What a Neisseriaceae glutathione S-transferase N-terminal domain asks of an antibody

The target is the glutathione S-transferase N-terminal domain-containing protein from Neisseriaceae.

Target sequence: MKDFTLYTVPQSRGGMVLWMLEECGADYDTVVLSYDSVKSLDYLAVNPMGKVPALKHRGQVLTESAAIVTYLAEQFPEKNLIPAVGSEERGQYYR
Starting antibody, heavy-chain and light-chain variable domains: VH: QVQLQQPGAELVKPGASVKLSCKASGYTFTNSGMHWVKQRPGRGLEWIGRIFTRSGSTAYNEKFKSKATLTVDKPSSTAYMALSSLTSADSAVYYCARHDPFSLNAMDYWGQGTTLTVSS VL: QAVVTQESALTTSPGETVTLTCRSSTGAVTEGNAANWVQEKPDHLFTGLIGGTSNRIPGVPARFSGSLIGDKAALTITGGQTEDEAIYFCALKYNKVFVFGGGTKLTVL

Everything below is computed rather than measured: the structures are models, and the effect of each swap is inferred from how a structure prediction model rates the interface. Residues are numbered sequentially along each chain shown, not by an antibody scheme.

1. The first variant pairs two CDR-H3 swaps, heavy-chain F102W and L104V. The modelled interface deteriorates sharply, so the starting design remains the incumbent. There, F102 lies against target G15, M16 and W19, while L104 covers target P10 and V32. In the variant neither new side chain is placed with confidence. Tryptophan is larger than phenylalanine and valine smaller than leucine, so a poorer fit is plausible, but the pairing hides which swap matters more.

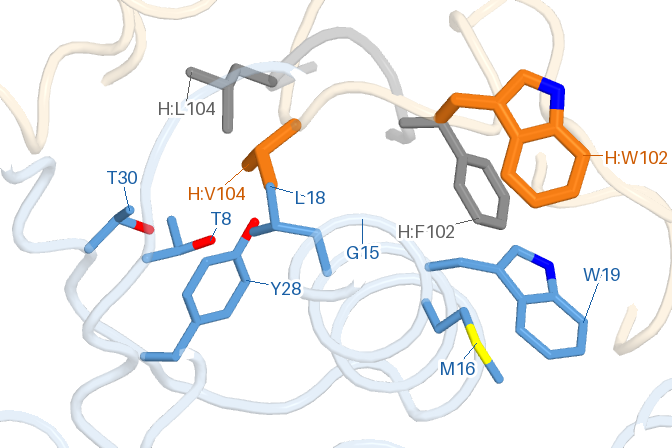
Heavy-chain F102W and L104V, with the old side chains in gray, the new ones in orange and target residues including G15, M16 and W19 in blue, laid onto the earlier design's pose. Here and below, any dashes link polar atoms that lie close in one sampled model; the description keeps to bonds found in a majority of the models.

2. Two CDR-L1 swaps come next, light-chain G32S and A34H. The modelled interface improves, and this variant becomes the incumbent. G32 had only marginal contact with target T30, and A34 had no steady contact. Now S32 hydrogen-bonds to target D29 and to the backbone of T30, while H34 rests against Y28 and T30 and hydrogen-bonds to T30. Polar side chains probably suit this polar strand better than glycine and alanine, though the two swaps are not separated.

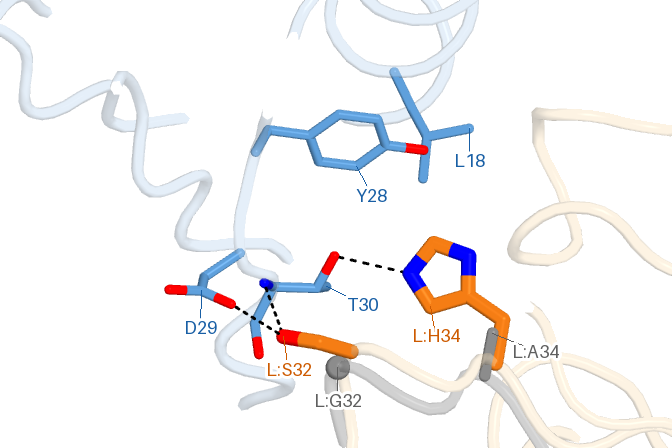
Light-chain G32S and A34H beside target Y28, D29 and T30.

3. This variant combines heavy-chain S57N in CDR-H2 with light-chain E31L in CDR-L1 and G52L in CDR-L2. The modelled interface deteriorates sharply, and the incumbent stays. Each new side chain finds something: N57 hydrogen-bonds to the backbone of target E23, and L52 reaches L18. But L31 keeps only the contact with target V32, losing E31's hydrogen bond to that residue's backbone, as leucine's nonpolar side chain must. The whole pose also shifts, so no single swap can be blamed.

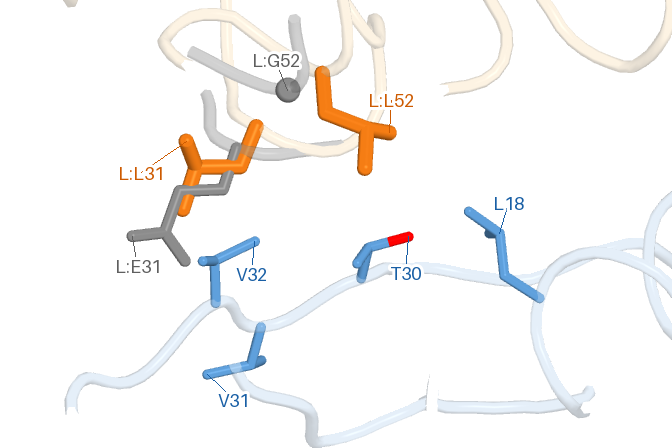
Light-chain E31L and G52L near target L18, T30 and V32.

4. Here three heavy-chain swaps arrive together: R54T and S55R in CDR-H2, and F102L in CDR-H3. The modelled interface deteriorates sharply; the incumbent is kept. R54's salt bridge with target E89 gives way to a T54 hydrogen bond to E23. R55 leaves E23 for the backbone of K79, and L102 keeps backbone bonding to Q11 but loses F102's broad contact with S12, G15, M16, W19, R90, G91 and Y94. Placing arginine near a lysine may be unfavourable, but the three effects cannot be untangled.

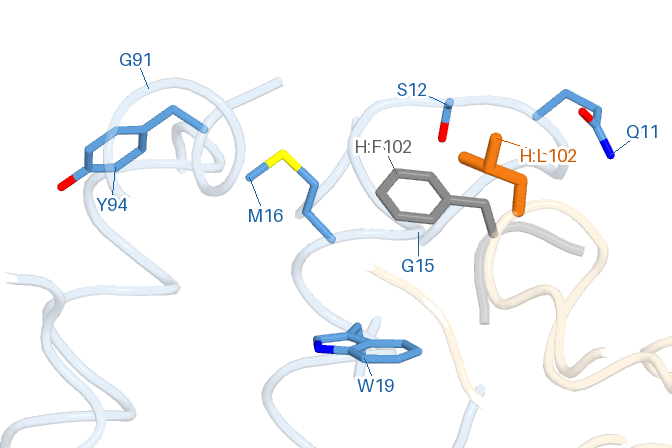
Heavy-chain F102L, with target Q11, G15, M16 and W19 among the residues drawn.

5. Heavy-chain F52L, in CDR-H2, is a single swap. The modelled interface holds about level, so the incumbent stays. F52 lies against target W19, E22 and E23; L52 keeps the two glutamates but lets go of W19. Neighbouring R54 loses its salt bridge with E89 yet gains a backbone hydrogen bond to E23. Leucine is also hydrophobic, which may be why it serves nearly as well here.

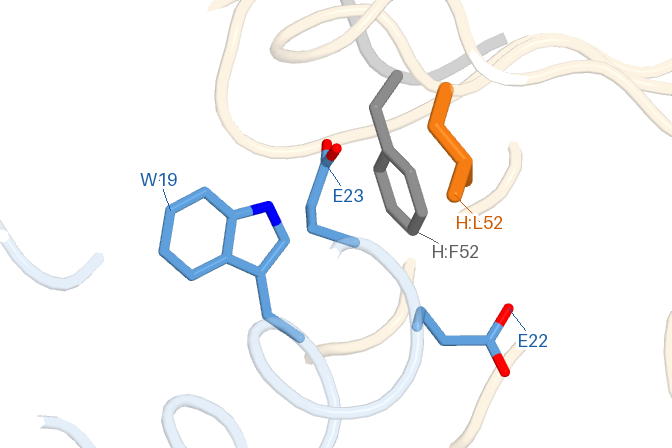
Heavy-chain F52L beside target W19, E22 and E23.

6. Heavy-chain F102L now appears alone. The modelled interface deteriorates, though less severely than in the triple variant, and the incumbent stands. The backbone pairing with target Q11 survives, but the side chain's contacts shrink from seven residues to two, G15 and Y93. Light-chain H34 also loses Y28. The likely reason is that leucine is smaller than phenylalanine and lacks its aromatic ring, so it covers less of this surface.

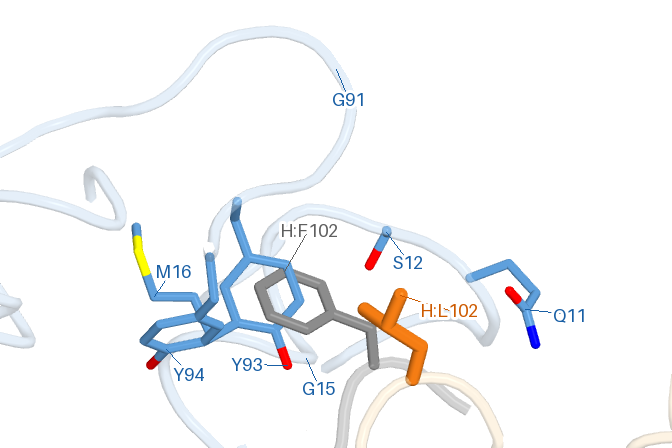
Heavy-chain F102L with target Q11, G15, M16 and Y93 among the residues drawn.

7. Heavy-chain R50F changes CDR-H2 where it approaches target E22. The modelled interface deteriorates sharply, leaving the incumbent in place. The direct contacts hardly explain this, since both R50 and F50 only graze E22. Around them, R54 loses its salt bridge with E89 and F102 loses W19. Giving up a positive charge near an acidic residue may contribute.

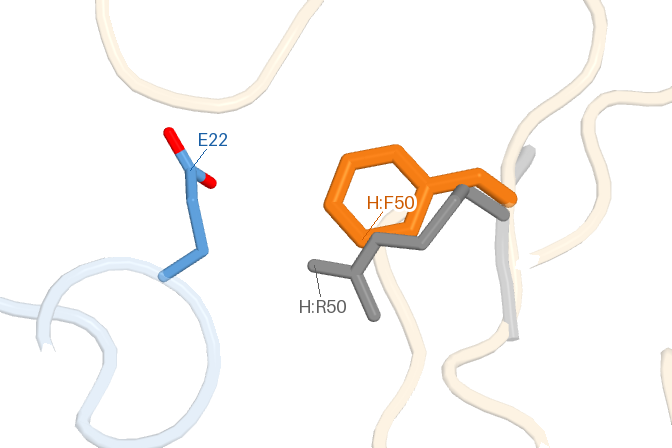
Heavy-chain R50F beside target E22.

8. Light-chain E31T is another single swap, in CDR-L1. The modelled interface stays about the same, and so does the incumbent. E31 hydrogen-bonds to the backbone of target V32; T31 bonds to the backbone of T30 instead, and both side chains lie against V32. One polar contact seems to stand in for another, even though heavy-chain R54, heavy-chain S103 and light-chain H34 each lose a contact.

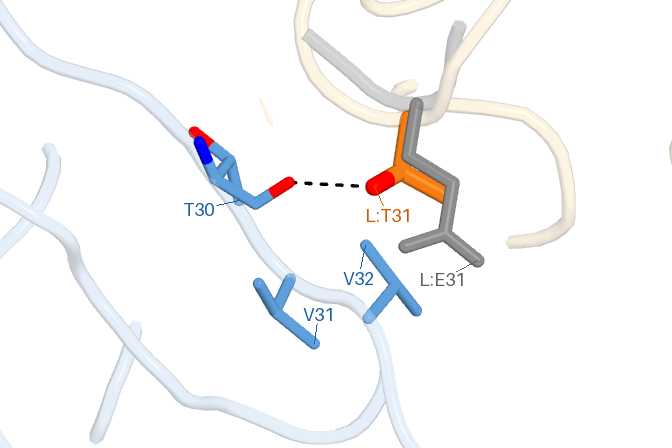
Light-chain E31T along target T30, V31 and V32.

9. Heavy-chain N105K alters CDR-H3. The modelled interface deteriorates and the incumbent is retained. N105 hydrogen-bonds to target E22 and Y28 and lies against E22, whereas K105 has only a glancing contact with Q11. Lysine's charge might seem to suit E22, but the model does not pair them. The pose shifts as well, and the longer side chain may simply not fit asparagine's place.

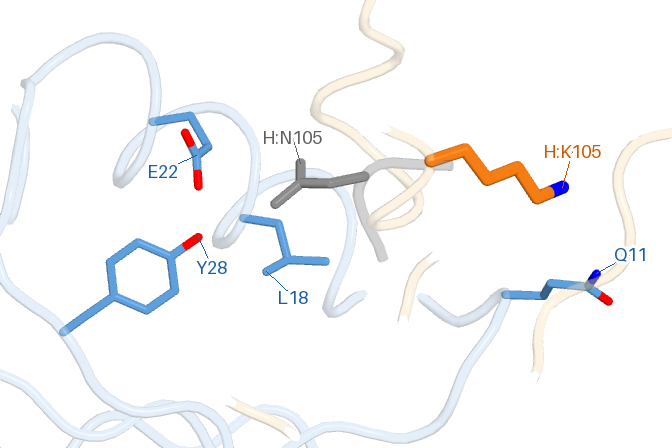
Heavy-chain N105K with target Q11, L18, E22 and Y28.

10. Light-chain N55P sits in CDR-L2. The modelled interface improves, making this variant the new incumbent. Both N55 and P55 rest against target P10, so the direct contact hardly changes. Next door, light-chain R56 gains a backbone hydrogen bond to Q11, and heavy-chain N31 reaches G86. Nonpolar proline may suit P10 better than polar asparagine, but the contacts explain the gain only in part.

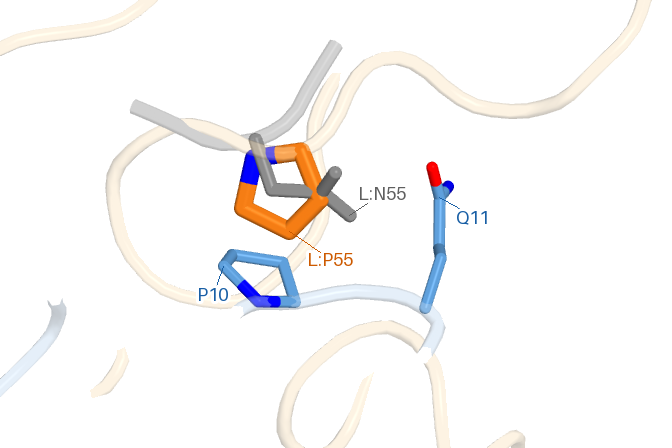
Light-chain N55P beside target P10 and Q11.

11. Three swaps are joined here: heavy-chain R54L in CDR-H2, light-chain E31A in CDR-L1 and light-chain S54R in CDR-L2. The modelled interface deteriorates sharply, and the incumbent holds. L54 does gain contact with target W19 and A84. However, A31 cannot replace E31's side-chain hydrogen bond to the backbone of V32, and light-chain R54 finds no steady partner. Heavy-chain F102 also loses W19. The shares of the three swaps remain unknown.

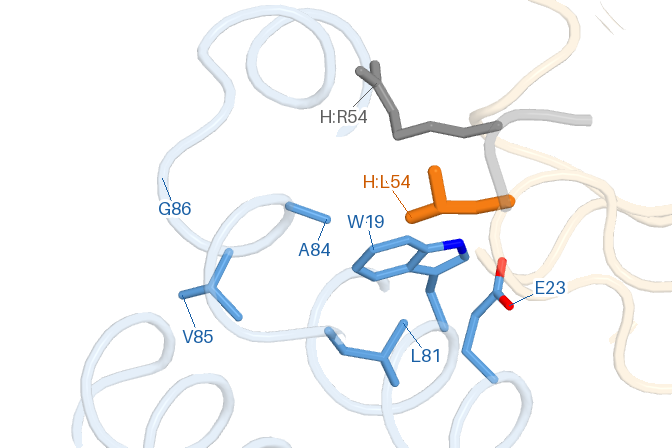
Heavy-chain R54L with target W19, E23 and A84 among the residues drawn.

12. This variant carries heavy-chain T30L in CDR-H1, F52Y in CDR-H2 and L104N in CDR-H3. The modelled interface deteriorates sharply; the incumbent is unchanged. L30 remains marginal, and Y52 gains a hydrogen bond to target E22 while losing W19. N104 is left with slight contacts where L104 had covered P10 and V32. Polar asparagine is probably a poor match for that hydrophobic patch, though the swaps were not tested apart.

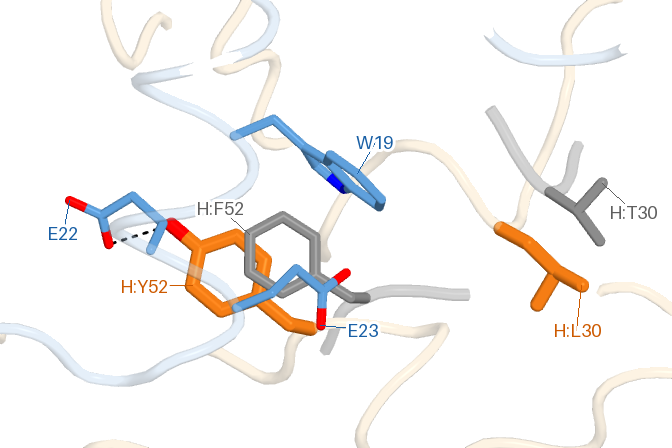
Heavy-chain T30L and F52Y near target W19, E22 and E23.

13. Heavy-chain F102H in CDR-H3 is combined with light-chain S54V and P58S in CDR-L2. The modelled interface deteriorates, and the incumbent stays. H102 keeps the backbone pairing with target Q11, but its side chain touches only G15. V54 and S58 have no steady contacts, replacing residues that had little. Histidine is more polar than phenylalanine, which may weaken its hold here, but the other swaps could contribute.

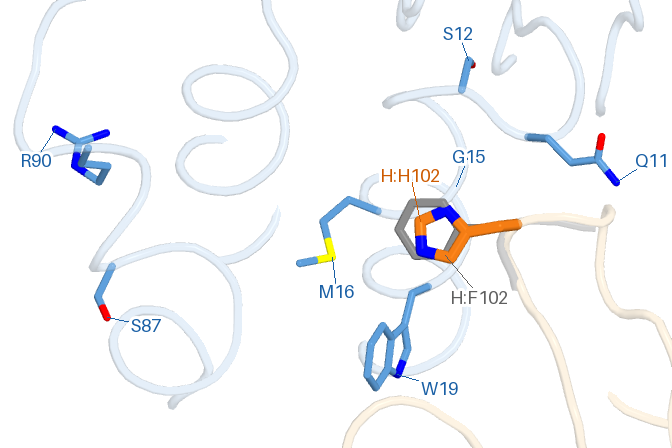
Heavy-chain F102H with target Q11, G15, M16 and W19 among the residues drawn.

14. The next variant unites heavy-chain P101F in CDR-H3 with light-chain E31T in CDR-L1 and F98W in CDR-L3. The modelled interface improves, and the variant becomes the incumbent. P101 met only target W19; F101 meets L18, W19 and E22. T31 hydrogen-bonds to D29 and the backbone of T30, while position 98 has no steady contact before or after. The larger aromatic side chain at 101 plausibly helps, but its share is not isolated, and R50 loses its salt bridge with E22.

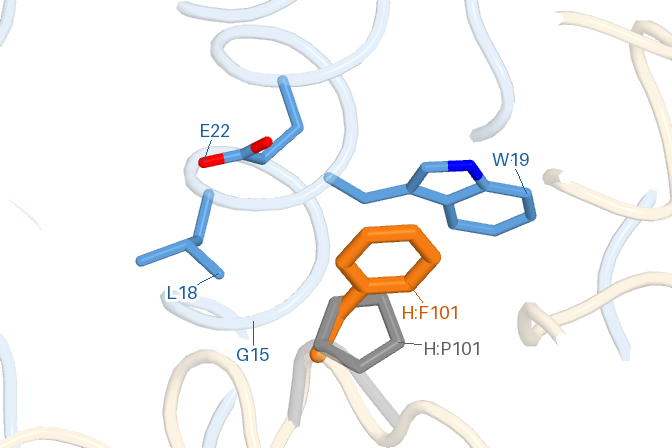
Heavy-chain P101F beside target G15, L18, W19 and E22.

15. Heavy-chain F102L returns, now with light-chain H34S. The modelled interface is about unchanged, so the incumbent remains. L102 keeps Q11 but gives up target S12, G15, M16 and Y93, and S34 loses H34's contact with Y28. Only a new contact between light-chain T31 and target T30 offsets this. The contacts do not explain why so much loss costs so little here.

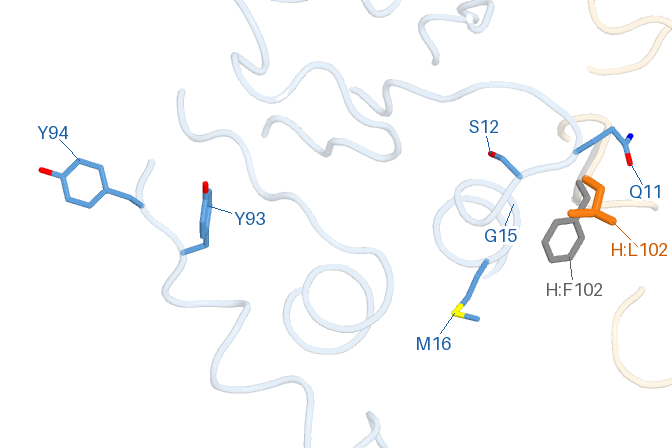
Heavy-chain F102L with target Q11, S12, G15, M16 and Y93 among the residues drawn.

16. Heavy-chain T28S is a small swap in CDR-H1. The modelled interface is essentially level, and the incumbent stays. Neither T28 nor S28 has a steady target contact. N31 and R54 both pick up target E89, without a clear benefit. Threonine and serine are both small and polar, so a muted effect is unsurprising.

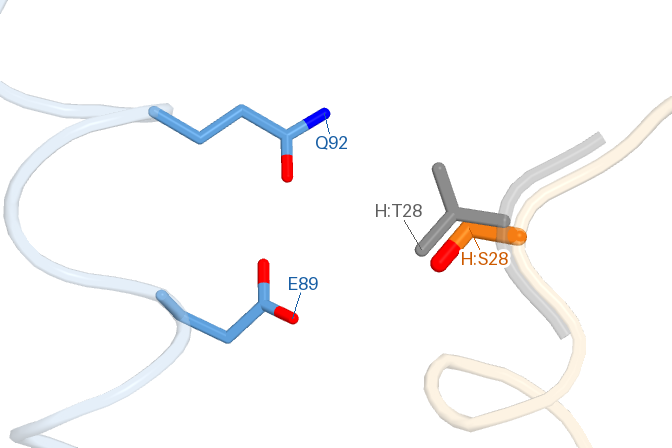
Heavy-chain T28S near target E89 and Q92.

17. Heavy-chain S55T in CDR-H2 joins light-chain S32T in CDR-L1. The modelled interface again comes out about even, and the incumbent is kept. T55 preserves the hydrogen bond to target E23 and adds contact with it. T32 trades S32's hydrogen bonds to D29 for contact with K2 and D29. Serine and threonine share a hydroxyl group, which may explain the tolerance.

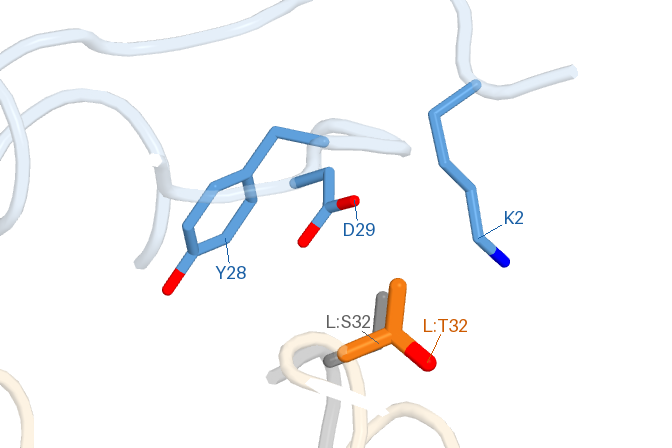
Light-chain S32T beside target K2, Y28 and D29.

The best design overall is variant 14, whose modelled interface is far better than the starting design's. It carries heavy-chain P101F and light-chain E31T, G32S, A34H, N55P and F98W: VH: QVQLQQPGAELVKPGASVKLSCKASGYTFTNSGMHWVKQRPGRGLEWIGRIFTRSGSTAYNEKFKSKATLTVDKPSSTAYMALSSLTSADSAVYYCARHDFFSLNAMDYWGQGTTLTVSS VL: QAVVTQESALTTSPGETVTLTCRSSTGAVTTSNHANWVQEKPDHLFTGLIGGTSPRIPGVPARFSGSLIGDKAALTITGGQTEDEAIYFCALKYNKVWVFGGGTKLTVL

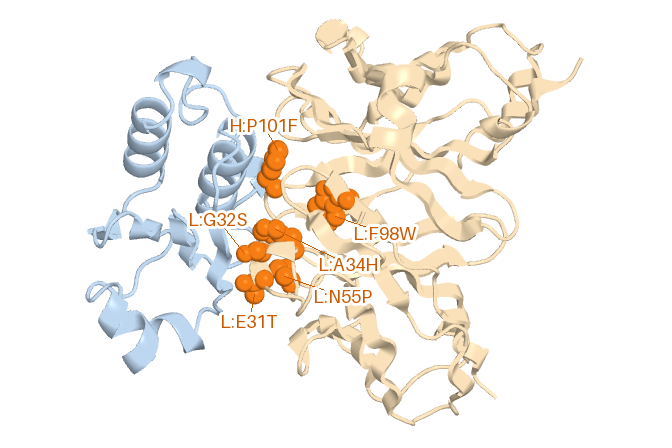
The whole final complex, target in pale blue and antibody in pale orange, with side chains that differ from the start as orange spheres.

The predictions favor a hydrophobic CDR-H3 set against the target's helical surface. Heavy-chain 102 is best kept as phenylalanine, over target G15, M16 and Y93: leucine alone is worse, although it is tolerated in the last background alongside H34S. Phenylalanine at 101 is promising against L18 and W19, and leucine at 104 looks worth keeping beside V32, but neither was tested alone. At 105, asparagine serves E22 and Y28 better than lysine does.

In CDR-H2, keep arginine at 50, even though its contacts do not fully explain its value. Position 52 accepts phenylalanine or leucine, and a small hydroxyl side chain at 55 suits E23. On the light chain, small polar residues at 31 and 32 suit D29 and T30, histidine at 34 can meet Y28, and proline at 55 is favored beside P10.

Avoid shrinking or polarizing the hydrophobic CDR-H3 contacts, and be wary of adding positive charge near target K79, where light-chain K96 already sits close.